The binder covers a patch of strands and adjoining loops on PasI (RatB), the antitoxin component of the RatAB toxin-antitoxin module from Sporomusaceae. The patch mixes hydrophobic side chains with a positively charged arginine and lysine. The binder is a nanobody, numbered sequentially along its chain, with binding loops CDR1, CDR2 and CDR3.

Target sequence: MKQITIEIQCRLPADKKTLSLQASPGATVAEVLAEAGLTGISEAIVVYNGQAVCPDDKLTADGVIIILPLLCGG

Starting nanobody: EVQLVESGGGTVQPGGSLRLSCEVSGTFIRIYLAGWDRQAPGKQRELVATIYITGETDYADSVKGRFAISRDKDKNTVYLEMNNLKPEDTAVYYCDVISENLLTGRFEQSWGQGTQVTVSS

All structures and binding effects here are computed predictions, not measurements. Each trial is compared with the parent sequence, meaning the best design so far.

## Trial 1: Positions 33, 54 and 105

Problem: Do Leu33 to Ile in CDR1, Thr54 to Val in CDR2 and Gly105 to His in CDR3 strengthen binding?

Solution: No, predicted binding stays about the same. Ile33 rests against the target's Arg11 and Leu68, as leucine does. Val54 only grazes target Leu71, and His105, like glycine, only brushes target Gly50. The parent sequence stays.

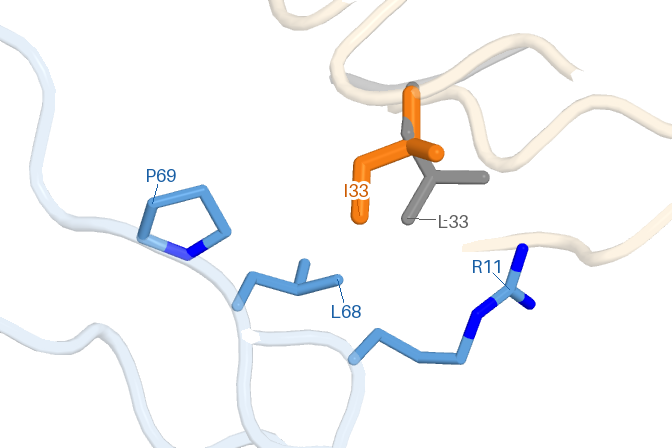
Leu33 to Ile beside target Arg11, Leu68 and Pro69, with the old side chain gray, the new one orange and target residues blue. These views use one predicted model apiece and draw its polar contacts as dashes; the text goes by what most predictions agree on, which may be fewer bonds.

## Trial 2: Positions 32, 56 and 105

Problem: Should we worry that Tyr32 to Asp in CDR1, Glu56 to Trp in CDR2 and Gly105 to Gln might wreck binding?

Solution: No, they seem to leave predicted binding alone. Asp32 gives up tyrosine's packing on the target's Ile45 and Leu68, while Trp56 makes only glancing contact with Pro13 and Gln105 with Gly50. New contacts from binder Tyr52 and Ile98 to target Arg11 may compensate. Nothing is carried forward.

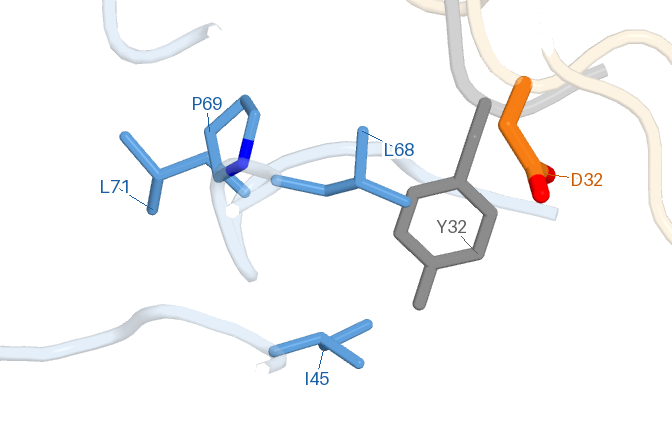
Tyr32 to Asp, with target Ile45, Leu68, Pro69 and Leu71.

## Trial 3: Position 54

Problem: Is the Thr54 to Leu variant a stronger binder than the parent sequence, or a weaker one?

Solution: Neither; it is predicted to bind equivalently. Threonine has no lasting target contact, whereas leucine reaches the target's Cys72. That contact lies near the flexible-looking end of the chain and apparently adds little, so Thr54 stays.

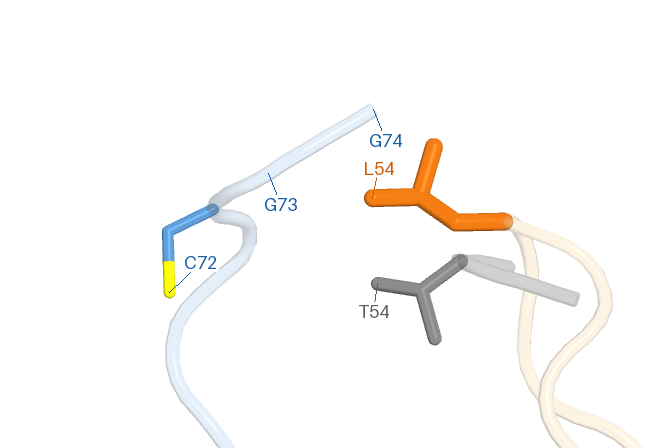
Thr54 to Leu near target Cys72, Gly73 and Gly74, with the old binder laid onto the new pose.

## Trial 4: Position 52

Problem: Does Tyr52 to Leu, in CDR2, strengthen binding?

Solution: No, predicted binding gets weaker. The tyrosine lies against the target's Leu12, Pro13 and Pro69, and flat aromatic rings pair well with proline. Leucine may be a poor replacement for that surface, although the variant cannot be placed reliably on the target. Tyr52 stays.

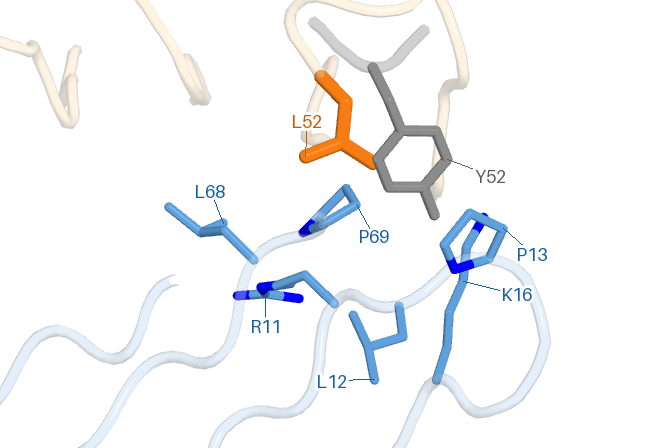
Tyr52 to Leu, with target Arg11, Leu12, Pro13, Lys16 and Pro69.

## Trial 5: Positions 33, 54 and 58

Problem: Is there reason to fear that Leu33 to Tyr, Thr54 to Ser and, in CDR2, Asp58 to Thr will spoil binding?

Solution: No, together they are predicted to enhance it. Tyr33 keeps contact with the target's Arg11 but loses Leu68, and Ser54 now meets Leu71. Thr58 trades aspartate's salt bridge to target Lys16 for a hydrogen bond and packing.

Binder Thr50 and Tyr52 also close in on that lysine, and Tyr52 hydrogen-bonds to the Arg11 backbone. A snugger CDR2 may explain the gain, though no single substitution can claim it. All three enter the parent sequence.

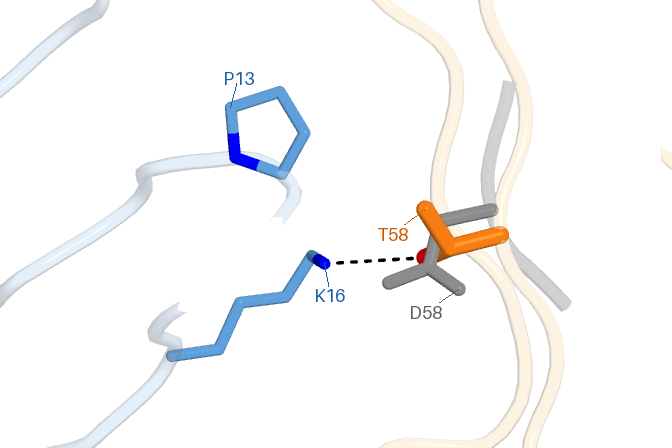
Asp58 to Thr, with target Pro13 and Lys16.

## Trial 6: Position 107

Problem: Which better describes Phe107 to Val, in CDR3: a stronger binder or a weaker one?

Solution: A weaker one, by prediction. Phenylalanine spans the target's Val47 and Leu68. Valine keeps Val47 and the backbone hydrogen bond to target Gly50, but no longer reaches Leu68. Binder Tyr32 also loses its hold on target Ile45, Pro69 and Leu71, suggesting that the large ring helps seat the neighboring loop. Phe107 stays.

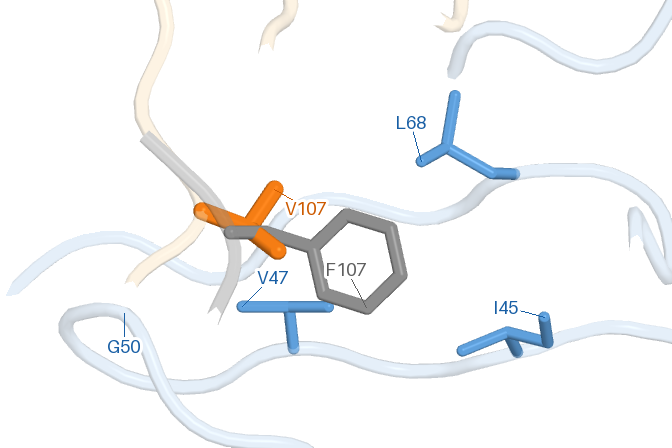
Phe107 to Val, with target Ile45, Val47, Gly50 and Leu68.

## Trial 7: Position 33

Problem: Does Tyr33 to Asp tighten binding?

Solution: No, binding is predicted to weaken. Aspartate replaces packing on the target's Arg11 with a salt bridge, but binder Tyr32, Thr50 and Tyr52 all lose contacts. The charge pair probably cannot repay the lost bulk and the cost of stripping water from a carboxylate. Tyr33 stays.

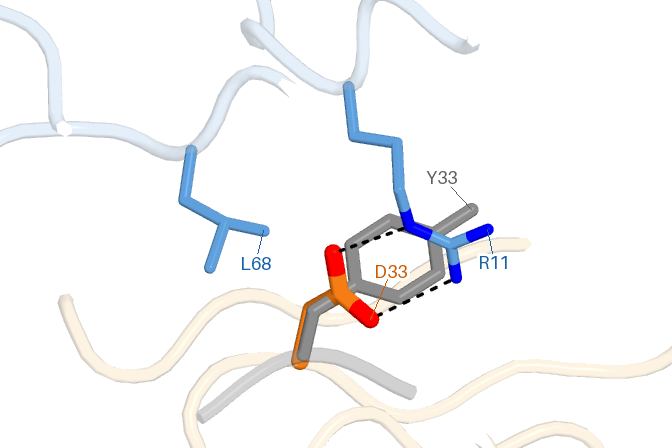
Tyr33 to Asp, with target Arg11 and Leu68.

## Trial 8: Positions 34, 57 and 109

Problem: Should we worry about Ala34 to Gly in CDR1, Thr57 to Ile in CDR2 and Gln109 to Asp in CDR3?

Solution: No, they should improve binding, according to the prediction. Positions 34 and 57 make no steady target contact before or after. Position 109 exchanges a hydrogen bond to the target's Gln9 for a salt bridge to Arg11, which already pairs with binder Asp96. The added charge pair is a plausible cause, but this trial does not isolate it. All three are carried forward.

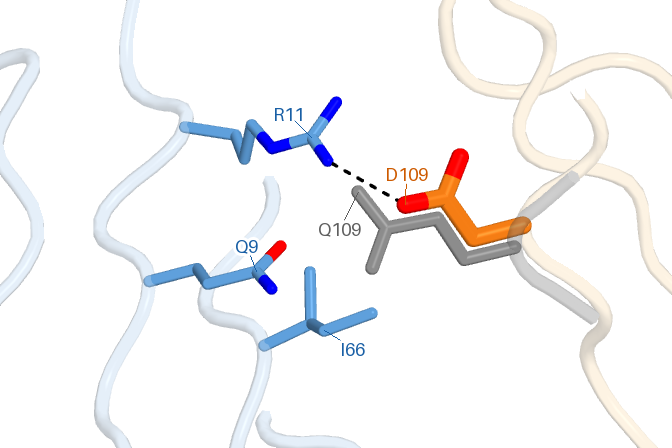
Gln109 to Asp, with target Gln9, Arg11 and Ile66.

## Trial 9: Positions 33, 52 and 107

Problem: Do Tyr33 to Asn, Tyr52 to Phe and Phe107 to Tyr make a stronger binder or a weaker one?

Solution: A far weaker one in the prediction, with no reliable binding position. Asn33 offers less surface to the target's Arg11. Phe52 lacks the hydroxyl that presumably bonds to the backbone of target Arg11 and Leu12, while Tyr107 adds a hydroxyl to a ring that normally sits on Val47 and Leu68. Any of these could be responsible, and none is kept.

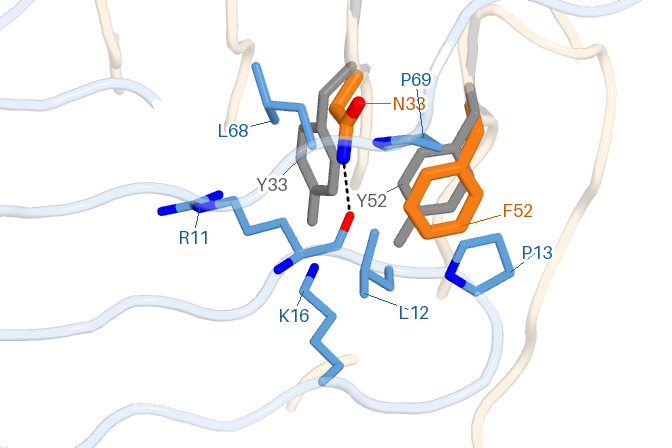
Tyr52 to Phe and Tyr33 to Asn, with target Arg11, Leu12, Pro13, Lys16, Leu68 and Pro69.

## Trial 10: Positions 53, 58 and 98

Problem: Do Ile53 to Phe and Thr58 to Ser in CDR2, with Ile98 to Gln in CDR3, strengthen binding?

Solution: No, predicted binding falls sharply, and the variant's placement is uncertain. In the parent sequence, Ile53 touches the target's Leu71, Thr58 meets Pro13 and Lys16, and Ile98 covers Arg11, Ile66 and Leu68. A polar glutamine on that largely hydrophobic spot is a reasonable suspect, but the added ring at 53 or missing methyl at 58 could also matter. All are dropped.

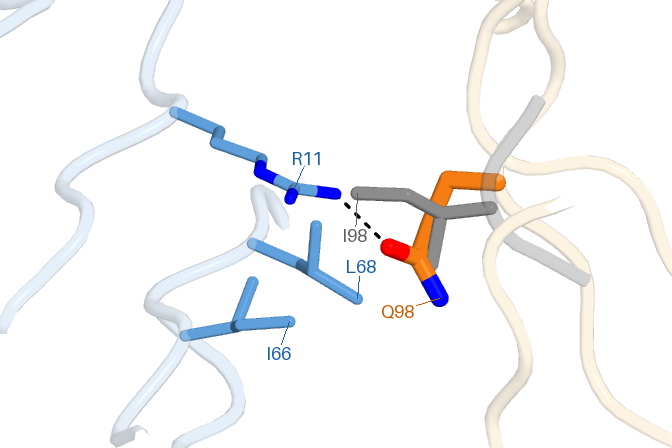
Ile98 to Gln, with target Arg11, Ile66 and Leu68.

## Trial 11: Positions 52, 106 and 107

Problem: Should we fear that Tyr52 to Gln, with Arg106 to Asn and Phe107 to Val in CDR3, might wreck binding?

Solution: Yes, binding is predicted to worsen greatly, and no trustworthy complex emerges. Two aromatic rings disappear, along with an arginine that hydrogen-bonds to the target's Asn49 backbone and lies against Gly50 and Gln51. Earlier single substitutions make both rings suspects, leaving the arginine's share unknown. The parent sequence stands.

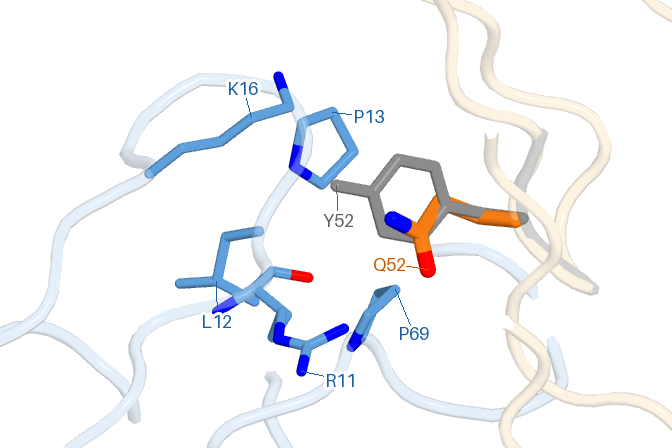
Tyr52 to Gln near target Arg11, Leu12, Pro13, Lys16 and Pro69, with the variant laid onto the earlier design's pose.

## Trial 12: Positions 52, 56 and 105

Problem: Is the variant with Tyr52 to Ile, Glu56 to Val and Gly105 to His a stronger binder or a weaker one?

Solution: A much weaker one, as modelled. Ile52 still touches the target's Pro13 and Pro69 but loses Arg11, Leu12 and Lys16, including the backbone hydrogen bonds. Target Lys16 leaves binder Thr58 for Tyr33 and Asp37. Val56 and His105 make much the same contacts as their predecessors, which points to the missing tyrosine without proving it. None is kept.

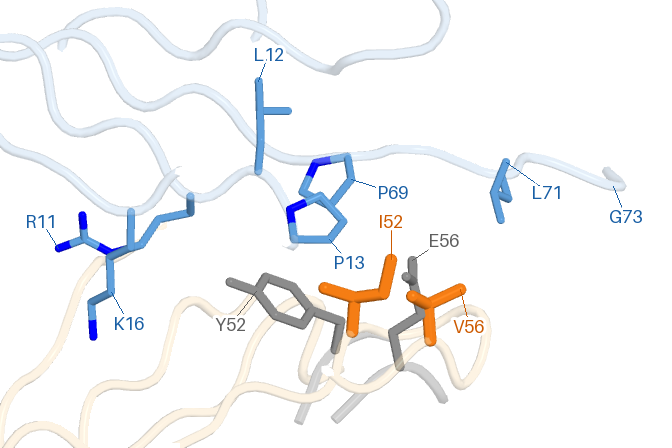
Tyr52 to Ile and Glu56 to Val, with target Arg11, Leu12, Pro13, Lys16, Pro69 and Leu71.

## Trial 13: Position 33

Problem: Does Tyr33 to Leu, restoring the starting residue, strengthen binding?

Solution: No, predicted binding hardly moves. Leucine packs against the target's Arg11 as tyrosine does. Set beside the aspartate result, this suggests that the position needs uncharged bulk and can do without a ring. Tyr33 remains.

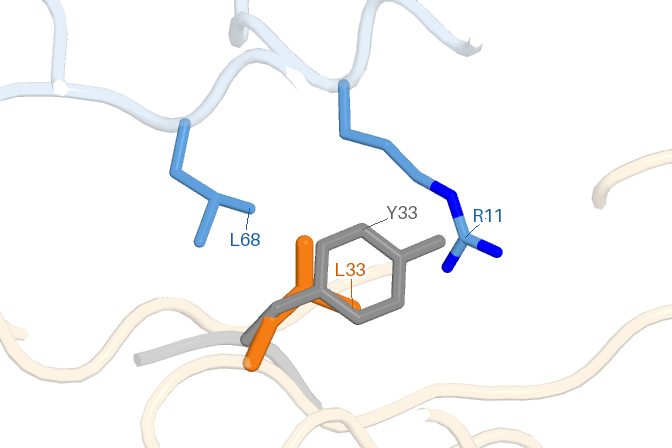
Tyr33 to Leu, with target Arg11 and Leu68.

## Trial 14: Position 58

Problem: Is Thr58 to Asp, another return to a starting residue, cause for worry?

Solution: No, it appears to leave computed binding unchanged. Aspartate loses contact with the target's Pro13 but turns the hydrogen bond with Lys16 into a salt bridge. The lysine seems to accept either partner, so Thr58 stays.

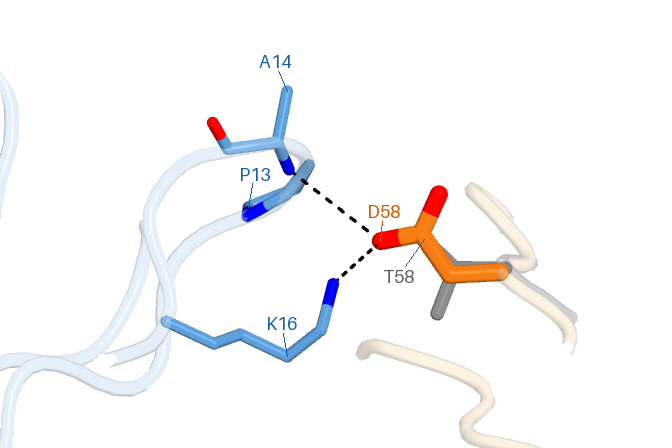
Thr58 to Asp, with target Pro13, Ala14 and Lys16.

## Trial 15: Position 99

Problem: Does Ser99 to Thr, in CDR3, give a stronger binder or a weaker one?

Solution: A stronger binder, by prediction. Neither residue has a steady target contact, so there is no direct explanation. Binder Tyr32 regains hydrogen bonds to the backbone of target Pro69 and Leu71, and Tyr33 reaches Leu68, while some CDR2 contacts fade. The branched threonine may steady its loop and influence CDR1. Thr99 joins the parent sequence.

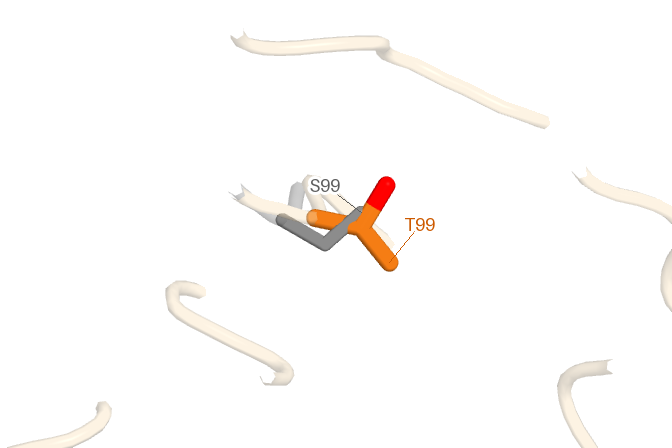
Ser99 to Thr, with no target residue close enough to be drawn.

## Trial 16: Positions 33, 105 and 109

Problem: Do Tyr33 to Phe, Gly105 to Asp and Asp109 to Arg improve binding?

Solution: No, predicted binding gets far weaker. Phe33 keeps the target's Arg11 but loses Leu68, and Asp105 has no lasting contact. Arg109 hydrogen-bonds to target Gln9 but puts a positive charge beside Arg11, where there was a salt bridge. Repulsion is the likeliest explanation, although the other substitutions may contribute. All are dropped.

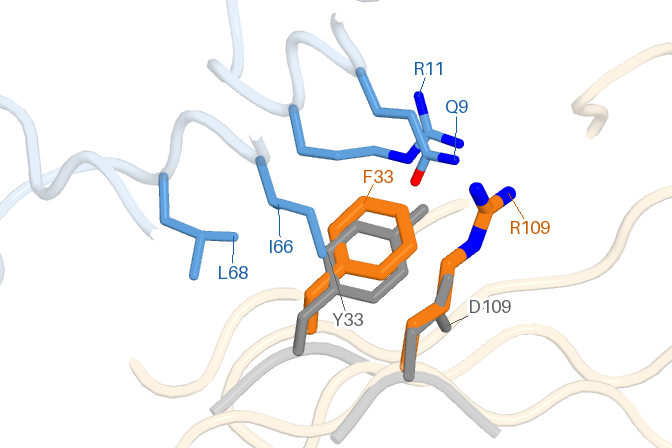
Asp109 to Arg and Tyr33 to Phe, with target Gln9, Arg11, Ile66 and Leu68.

## Trial 17: Position 105

Problem: Should we worry that Gly105 to His alone might damage binding?

Solution: No, predicted binding is essentially unaffected. Like glycine, histidine merely skims the target's Gly50, so its extra bulk probably points into solvent. Gly105 stays.

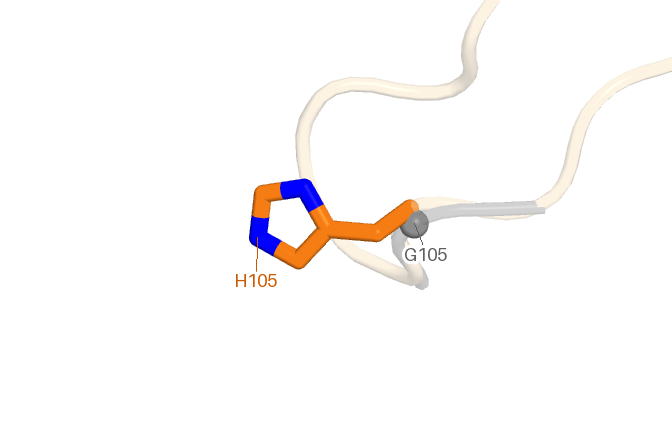
Gly105 to His, with no target residue near enough to be shown.

## Trial 18: Position 109

Problem: Which better describes Asp109 to Gly: a stronger binder or a weaker one?

Solution: A far weaker one, as predicted. The salt bridge to the target's Arg11 vanishes, leaving only a faint touch on Ile66, and binder Thr58 loses target Pro13 and Lys16. This single substitution supports an important role for the charge pair, though glycine may also loosen the loop. Asp109 stays.

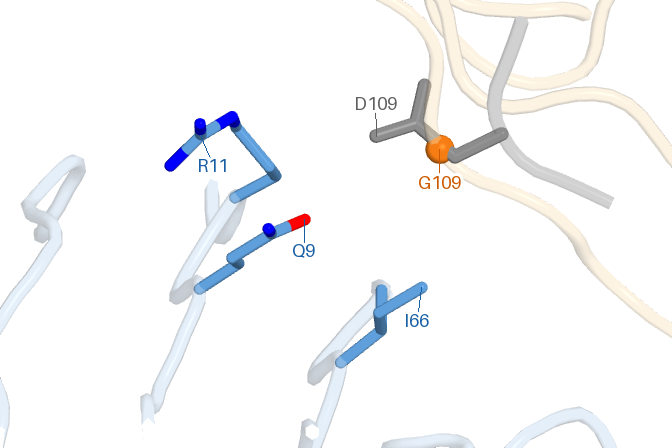
Asp109 to Gly, with target Gln9, Arg11 and Ile66.

## What the target wants

The best design is the parent sequence from trial 15. It carries Leu33 to Tyr, Ala34 to Gly, Thr54 to Ser, Thr57 to Ile, Asp58 to Thr, Ser99 to Thr and Gln109 to Asp. It is predicted to bind far better than the starting nanobody, with moderate confidence in the modelled interface.

Final nanobody: EVQLVESGGGTVQPGGSLRLSCEVSGTFIRIYYGGWDRQAPGKQRELVATIYISGEITYADSVKGRFAISRDKDKNTVYLEMNNLKPEDTAVYYCDVITENLLTGRFEDSWGQGTQVTVSS

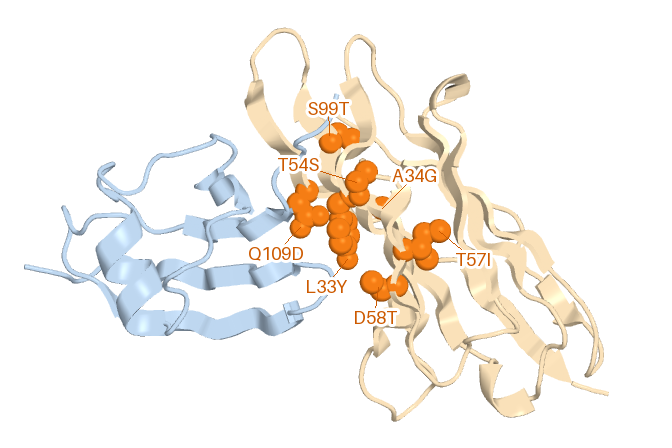
The whole final complex, with the target pale blue, the binder pale orange and side chains that differ from the start as orange spheres.

The predictions favor a binder that surrounds the target's Arg11 with negative charge from Asp96 and Asp109, and with uncharged bulk such as tyrosine or leucine at position 33. They favor Tyr52 against the target's prolines and Arg11 backbone, and Phe107 on the hydrophobic surface formed by target Ile45, Val47 and Leu68. Binder Ile98 extends that cover to target Ile66, though it is never tested alone. Threonine is preferred to serine at binder position 99, apparently for indirect reasons.

There is more freedom at the binder's edges. Position 58 can meet target Lys16 with threonine or aspartate, and larger side chains at 54 and 105 bring no predicted gain by themselves. The predictions argue against replacing Tyr52, shrinking Phe107, removing or reversing the charge at 109, and putting aspartate at 33, even though it forms a salt bridge there.